A nanobody against a LuxR-family response regulator from Nitrospirota

The starting design was a 116-residue nanobody (VHH) that sat against a mostly helical patch near the C-terminus of its target, a LuxR-family response regulator from Nitrospirota. Every structure and binding outcome described here came from computation, not from experiment.

Target sequence: MSGTLAMDACQDLPPAKADVRILLADDHALLRRGLREFLRDFLVEDGLTPDIVETTSARHAIDHIRTGAWDLVILDLNLPDMPGLEVLRILKSLRPALPVLVVSIYAEEHYSARAIRAGALGYLTKERGPQELRLAVSRILQGGHYLPSPETEHSLDEGPHRNGSSPDTLPATLSDREIEVLQWIAQGRRLTEIAEQLNLSIKTVSTYRSRLLIKLGMRTTAELIRYALDQQLV

Starting binder sequence: EVQLVESGGGLVQPGRSLTLSCAASGFSVEDYLVGWYRQAPGKQRELVAAILEDLINYADSVKGRFTISRDNAKNSIYLQMNSLRPEDTALYYCAANDSFIDYWYWGQGTQVTVSS

Folding the sequences together gives this model.
Amino acid sequence: MSGTLAMDACQDLPPAKADVRILLADDHALLRRGLREFLRDFLVEDGLTPDIVETTSARHAIDHIRTGAWDLVILDLNLPDMPGLEVLRILKSLRPALPVLVVSIYAEEHYSARAIRAGALGYLTKERGPQELRLAVSRILQGGHYLPSPETEHSLDEGPHRNGSSPDTLPATLSDREIEVLQWIAQGRRLTEIAEQLNLSIKTVSTYRSRLLIKLGMRTTAELIRYALDQQLV
Amino acid sequence: EVQLVESGGGLVQPGRSLTLSCAASGFSVEDYLVGWYRQAPGKQRELVAAILEDLINYADSVKGRFTISRDNAKNSIYLQMNSLRPEDTALYYCAANDSFIDYWYWGQGTQVTVSS
Repeated sequence: MSGTLAMDACQDLPPAKADVRILLADDHALLRRGLREFLRDFLVEDGLTPDIVETTSARHAIDHIRTGAWDLVILDLNLPDMPGLEVLRILKSLRPALPVLVVSIYAEEHYSARAIRAGALGYLTKERGPQELRLAVSRILQGGHYLPSPETEHSLDEGPHRNGSSPDTLPATLSDREIEVLQWIAQGRRLTEIAEQLNLSIKTVSTYRSRLLIKLGMRTTAELIRYALDQQLV
Repeated sequence: EVQLVESGGGLVQPGRSLTLSCAASGFSVEDYLVGWYRQAPGKQRELVAAILEDLINYADSVKGRFTISRDNAKNSIYLQMNSLRPEDTALYYCAANDSFIDYWYWGQGTQVTVSS
């Protein structure tokens, strides 16, 4: 034991197996690296051996989930190749029990209820600071949920939102499909392309666009695009 | 041809009521986003009320006073305007959106003037 231990302690030790494996999907390089380093530091401080795999695209995130075993996905809603809520739904379809924490620069009132309804176990913005990330990750890894405000929790059960009085956000509750269509419109996609992407008829997509116009009190696709950009949905 | 023909405008005293009508042809009001917009002199055209299926949206300035309705059999939309105020003075337009081609059809407008 002891003689073998001296050799094992030098440089021939195999890499330690990870106690927790986390997929971090975010295309903002500086932010993603800061999140990785913080996650690694506090998980090690908590006595875990983390394996944090980074990806910058929805397709690669989905491939990782299909082929590997994961304890947590940390997901940015703004990936370049697919709307983040659609990524979340695909991940939950592939792995229903897999915890997903959404971490976003978007305000909690706008997106947290939608993310939770789509199957996320928590939603966190960067303004909350690193201690909120630590709490959220720890709680979720222990089998809990992270809901950053009572208003967000309440929104899971409500119909039209009464407490959202901010006119620069979502003045009416948009459905998940309406948000998806809005995100594709904001990327400059034609209705035919959106219909193909979502496997819907062009009439159905056109109806969703009309629902967006009436719910948001807008007249034009240009207004929808500006709104989506102002709300950082793309 | 798509046509929208407004009627029912006029001069009324503050606090009184008025009903605007819009007869549509060339499309079914049941299937389209339709509504009322208004433009006061020197101001931009603004939403008053719109209806699509079971969804209705009112401008904040008219909520509780104005009611939009639709009669699918007559292919018409209506605006009931109660408790009229001088600031409601405007040219009122009926409008319909063809979301498939991202285009708005507009009527010629009917004038509503609220003054003593």

Residues are numbered sequentially along each chain, not by an antibody scheme. The binder's Leu33 in CDR1 and Ala50, Leu52 and Leu55 in CDR2 gathered around target Ile214, with Leu33 also reaching target Leu213. Beside this nonpolar cluster, binder Glu53 formed a salt bridge with target Arg211, and binder Asn57 hydrogen-bonded to the backbone of Ile214.

In CDR3, Ser99 hydrogen-bonded to the target's Ser206, Arg209 and Ser210, and Phe100 rested on target Ile202. Binder Asp102 paired with target Arg209 and hydrogen-bonded to target Thr221. Arg219, in a target loop, lay against the binder's Tyr37, Trp104 and Trp106, close to the like charge of binder Arg45. Each variant was made from, and compared with, the best design up to that point, called the baseline.

1. Predicted binding after N97H was better than that of the starting design. In CDR3, Asn97 had only grazed the target's Arg209, Ser210 and Leu213. Histidine settled against Leu213, and the backbone of binder Ser99 gained a hydrogen bond to Arg209. The ring probably filled space that the smaller amide had left open beside a nonpolar side chain. This variant became the baseline.

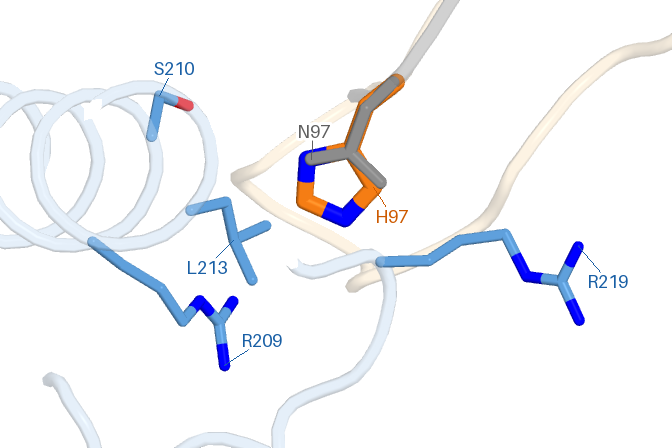
The N97H edit beside target Arg209, Ser210, Leu213 and Arg219, with the old side chain in gray, the new one in orange and target residues in blue. The close-ups each come from a single predicted structure, whose polar contacts are dashed; the text counts only contacts that most of the models share.

2. Applied to the baseline, L52S was predicted to be detrimental to binding. Leu52 in CDR2 had lain across the target's Ser210, Arg211 and Ile214, whereas serine reached only Ile214. Binder Leu33 also lost touch with target Leu213, and binder Ser99 lost its hydrogen bond to Ser210. A new salt bridge from binder Asp54 to Arg211 apparently could not make up for the reduced nonpolar cover over the helix. Leucine stayed.

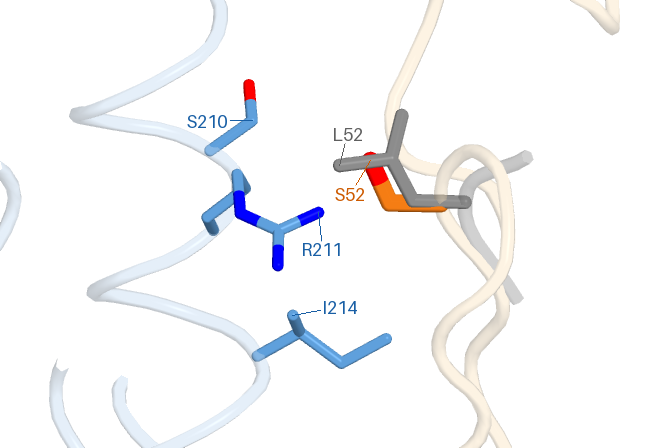
The L52S edit with target Ser210, Arg211 and Ile214.

3. Under H97I/F100T, modelled binding was severely impaired. In the baseline, these CDR3 positions had touched target Leu213 and Ile202, respectively. The variant could not be placed reliably on the target, so its contacts were unknown. Both edits exchanged a ring for a side chain branched at the beta carbon, which may have fitted poorly, but their effects could not be separated. Neither was kept.

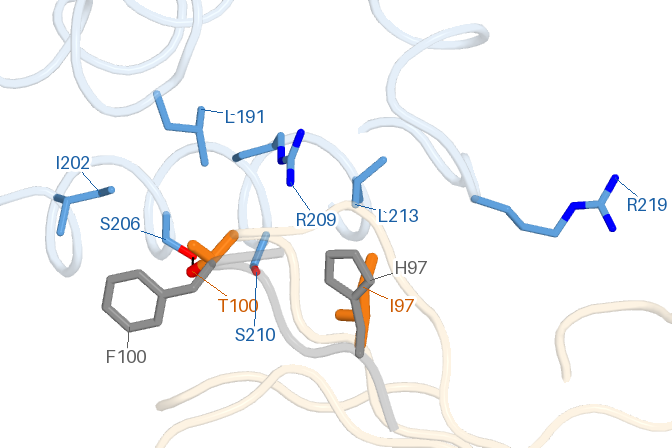
The H97I/F100T edits among target residues including Ile202, Ser206, Arg209 and Leu213.

4. With L33I, the binder was expected to bind less well than the baseline. Leu33 in CDR1 had spanned the target's Leu213 and Ile214. Isoleucine kept Leu213 but met the polar Ser210 in place of Ile214. Since the two isomers are alike in size and hydrophobicity, shape was the likely cause: moving the branch seems to have drawn the side chain off part of the nonpolar patch. The baseline was unchanged.

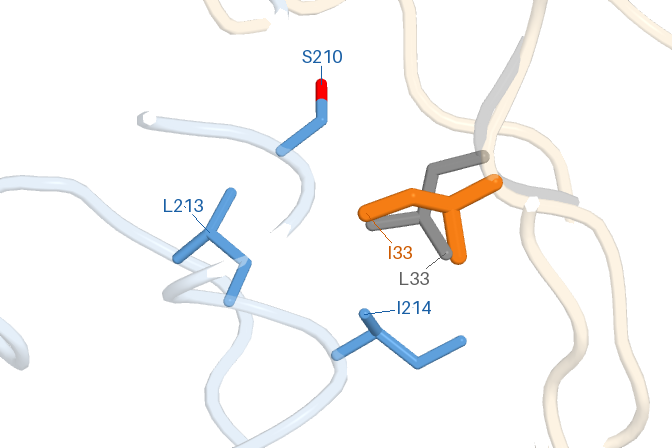
The L33I edit with target Ser210, Leu213 and Ile214.

5. The L52F edit was predicted to benefit binding. Phenylalanine retained the leucine's contacts with target Ser210, Arg211 and Ile214 and extended along the helix to Thr207. Binder Asp54 gained a salt bridge with Arg211, while binder Ser99 gave up its hydrogen bond to Ser210. Both of those secondary changes had also accompanied the unfavorable L52S, so the broader coverage of the aromatic ring was the more plausible source of the gain. The baseline now carried N97H/L52F.

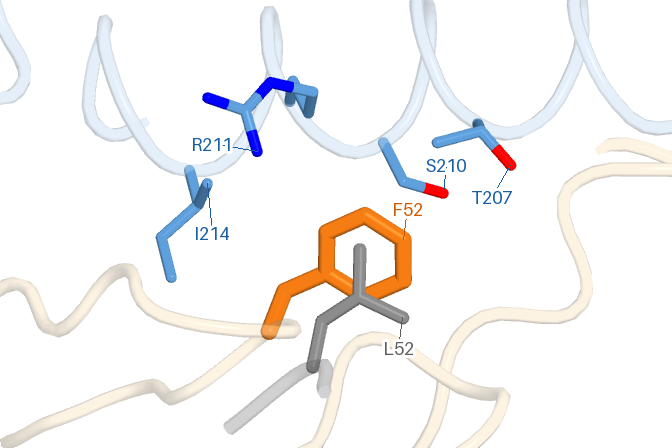
The L52F edit with target Thr207, Ser210, Arg211 and Ile214.

6. Computed binding under F52I was greatly weakened. The binder's Phe52 had covered the target helix from Thr207 to Ile214, and with isoleucine no dependable model of the complex emerged. Hydrophobicity alone therefore seemed insufficient here, perhaps because a short, beta-branched side chain could not lie along the helix as the ring had. Phe52 was retained.

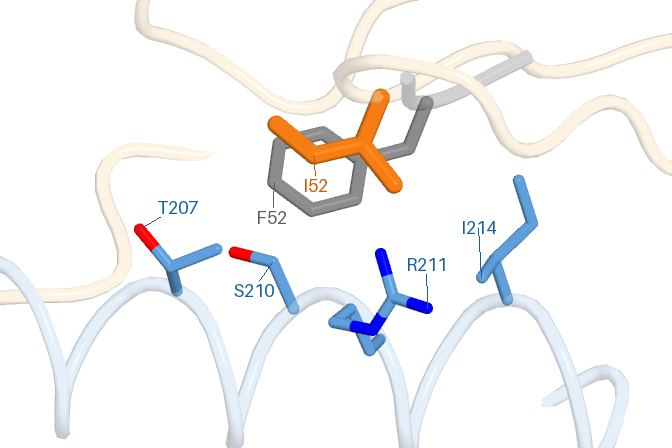
The F52I edit with target Thr207, Ser210, Arg211 and Ile214.

7. After S99Y, predicted binding was far worse than that of the baseline. Ser99 in CDR3 had nestled against target Ser206, hydrogen-bonding to its backbone, and had engaged target Arg209 through both its own backbone and its side chain. The variant's position on the target was too uncertain to read. Tyrosine also has a hydroxyl, but holds it at the end of a bulky ring, probably too far out for this close arrangement. The edit was dropped.

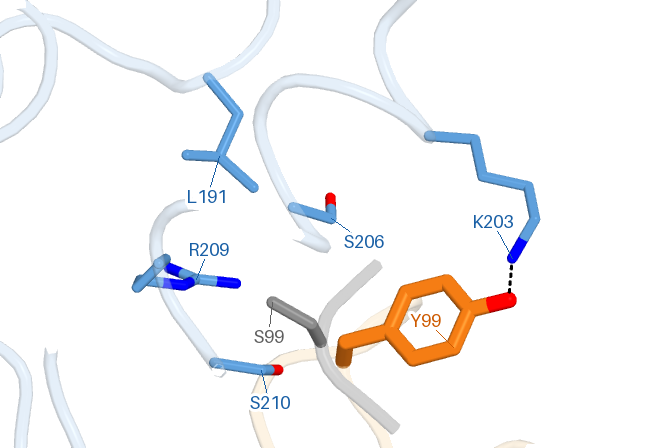
The S99Y edit among target residues including Lys203, Ser206, Arg209 and Ser210.

8. Applied together, Y58N/F100M were predicted to be beneficial for binding. Position 58 in CDR2 made no lasting contact with the target as either tyrosine or asparagine. In CDR3, Phe100 had leaned on target Ile202 and Lys203, and methionine lay against Ile202 and Ser206 instead. Its flexible chain may have followed the helix surface more closely, but an indirect effect of Y58N could not be excluded, and neither edit was tried alone. Both passed into the baseline.

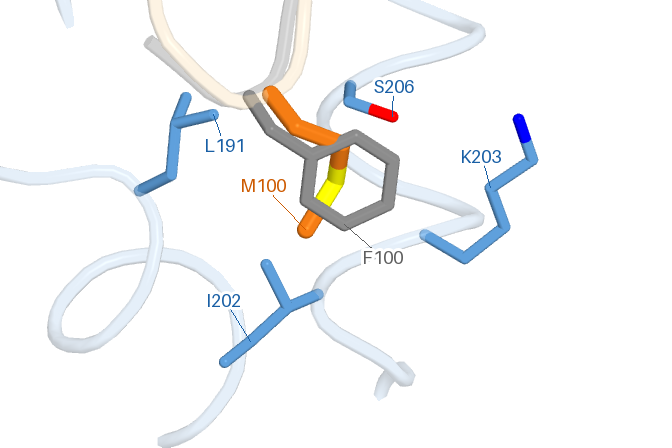
The F100M edit with target Leu191, Ile202, Lys203 and Ser206.

9. Binding under F52I/S99I was computed to be heavily impaired. The edits removed the ring that covered target Thr207 to Ile214 and the hydroxyl beside target Ser206 and Arg209, and no trustworthy bound arrangement was found. F52I alone had already caused a large predicted loss on the previous baseline, so this result said little about isoleucine at binder position 99. The baseline stood.

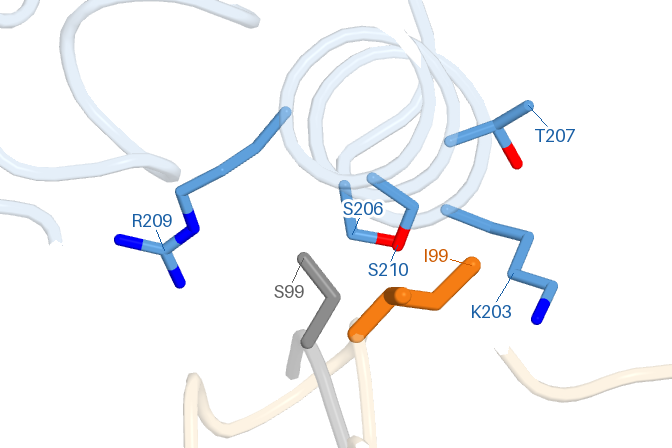
The S99I edit, with the variant laid onto the earlier design's pose, near target Ser206, Thr207, Arg209 and Ser210.

10. Modelled binding after L33S fell far below that of the baseline. Where binder Leu33 had bridged target Leu213 and Ile214, serine made no persistent contact at all. A small polar side chain presumably left that nonpolar surface poorly covered. Together with the milder loss from isoleucine, this suggested that the position needed both hydrophobic bulk and a suitable shape. Leu33 remained.

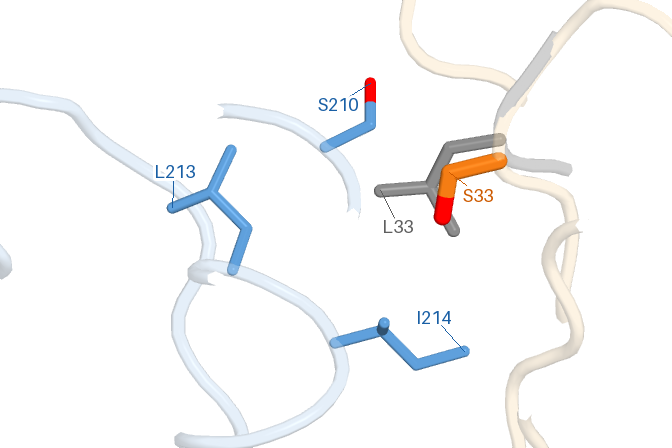
The L33S edit with target Ser210, Leu213 and Ile214.

11. The F52H edit was predicted to be detrimental to binding. Histidine still touched target Ser210, Arg211 and Ile214 but no longer reached Thr207, while binder Leu33 picked up a contact with Ser210. The loss was smaller than with isoleucine, suggesting that a flat ring preserved part of the fit, although the smaller, more polar imidazole did not match the phenyl group. The edit was not carried forward.

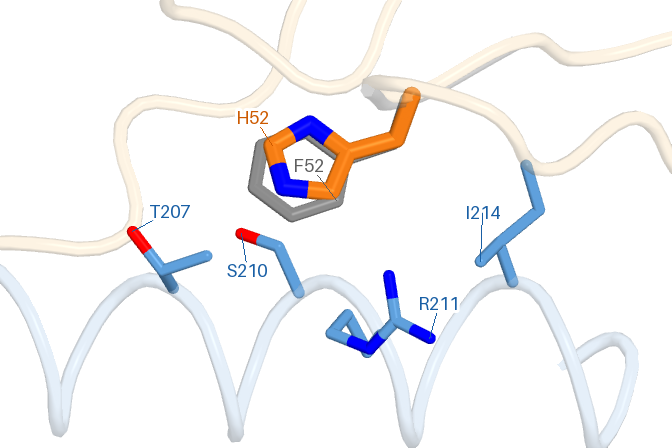
The F52H edit, with the old binder laid onto the new pose, beside target Thr207, Ser210, Arg211 and Ile214.

12. Under D102Q, expected binding was impaired. Glutamine in this CDR3 position still lay against target Arg209 and hydrogen-bonded to target Thr221, but the neutral amide could not keep the aspartate's salt bridge with Arg209. Binder Ser99 gained a hydrogen bond to target Ser206 without offsetting the loss. Because the position's other contacts survived, the negative charge appeared to be what mattered, though the added length may also have played a part. Asp102 was kept.

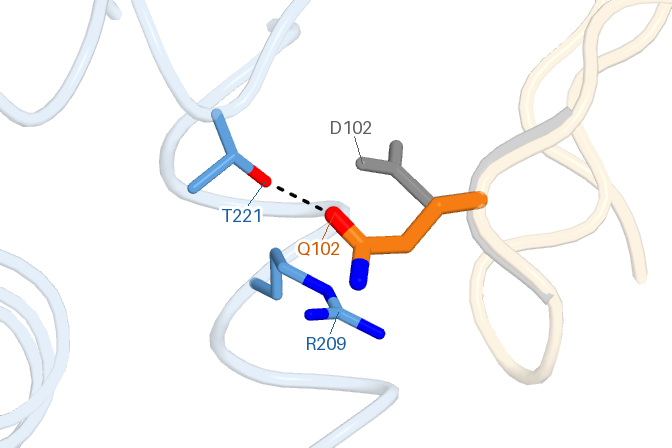
The D102Q edit, with the old binder laid onto the new pose, beside target Arg209 and Thr221.

13. Predicted binding after F52I, now made on the baseline containing Y58N/F100M, was far worse than that of the baseline. This time the complex could be modelled, with the binder in a shifted position. Isoleucine touched target Ser210 and Ile214 but lost Thr207 and Arg211. Binder Asp31 gained a salt bridge with target Lys203, while the one between binder Asp102 and target Arg209 broke. A poor fit in CDR2 thus seemed able to disturb a pairing made by CDR3. Phe52 again stayed.

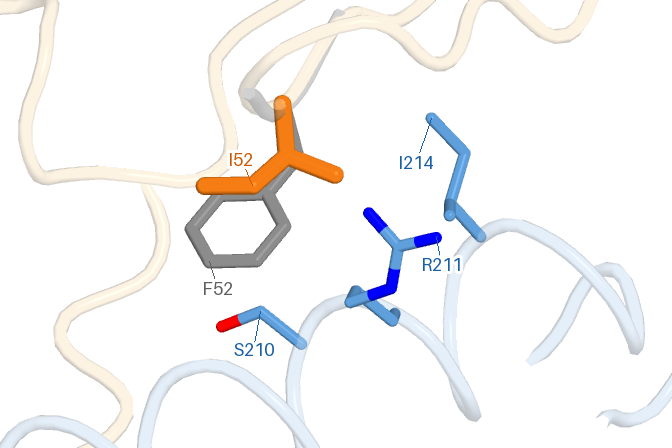
The F52I edit, with the old binder laid onto the new pose, beside target Ser210, Arg211 and Ile214.

14. Applied to the baseline, A50Y/D54E was predicted to be highly detrimental. In CDR2, Ala50 had sat against target Ile214 and Asp54 had paired with target Arg211. The variant yielded no credible placement. Since glutamate preserves the charge, crowding by a tyrosine in the space of a methyl group was the likelier explanation, but no variant tested either edit separately. Both were discarded.

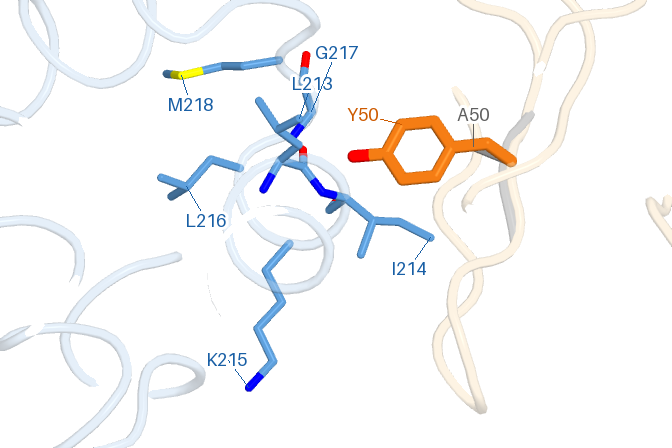
The A50Y edit, with the variant laid onto the earlier design's pose, near target residues Leu213 through Met218.

15. Computed binding under L55W/H97Q was sharply reduced. Binder Leu55 had rested on the target's Arg211, Ile214 and Lys215, and binder His97 on Leu213. How the variant would sit remained unresolved, so no new contacts could explain the result. Tryptophan may have been too large for the CDR2 cluster, or glutamine may have lacked the ring's fit against Leu213, as asparagine apparently had. Neither edit was adopted.

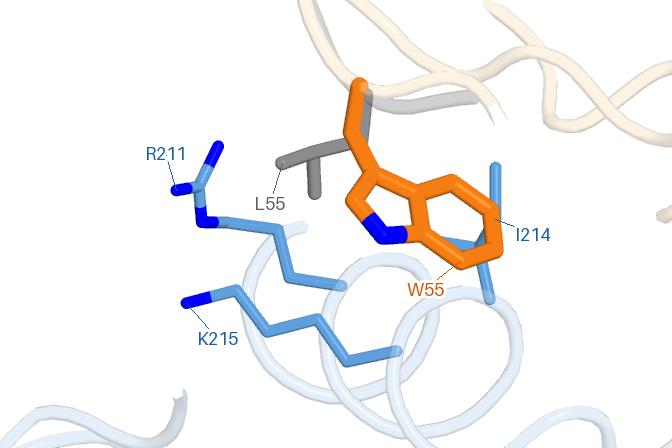
The L55W edit, with the variant laid onto the earlier design's pose, near target Arg211, Ile214 and Lys215.

The best design overall was variant 8, which carried L52F/Y58N/N97H/F100M. Its predicted binding was far better than that of the starting design, and its interface was modelled with moderate confidence.

Final binder sequence: EVQLVESGGGLVQPGRSLTLSCAASGFSVEDYLVGWYRQAPGKQRELVAAIFEDLINNADSVKGRFTISRDNAKNSIYLQMNSLRPEDTALYYCAAHDSMIDYWYWGQGTQVTVSS

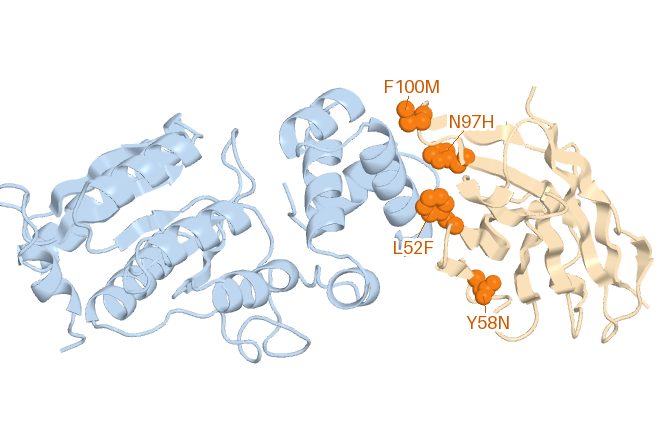
The whole final complex, with the target in pale blue, the binder in pale orange and the side chains that differ from the start as orange spheres.

The predictions favored a binder that covered the target helix around Leu213 and Ile214 with closely fitting, largely nonpolar side chains. Among the residues tried, that meant leucine at binder position 33, histidine at 97 and, at 52, a phenylalanine that reached target Thr207. Binder Ala50 and Leu55 completed the cluster, and Met100 covered target Ile202, although these positions were changed only alongside others.

Around that core, the favored design met the target's arginines with complementary groups. Binder Asp102 supplied a negative charge for Arg209, and the small Ser99 hydrogen-bonded to Arg209 and the backbone of target Ser206. Binder Glu53 and Asp54 paired with target Arg211, and the aromatic Tyr37, Trp104 and Trp106 lay against target Arg219, though the worth of those contacts was never isolated. The predictions argued against serine or isoleucine at binder positions 33 and 52, histidine in place of Phe52, a bulky ring at 99 and loss of the charge at 102. Less certainly, they also disfavored large aromatic side chains at 50 and 55.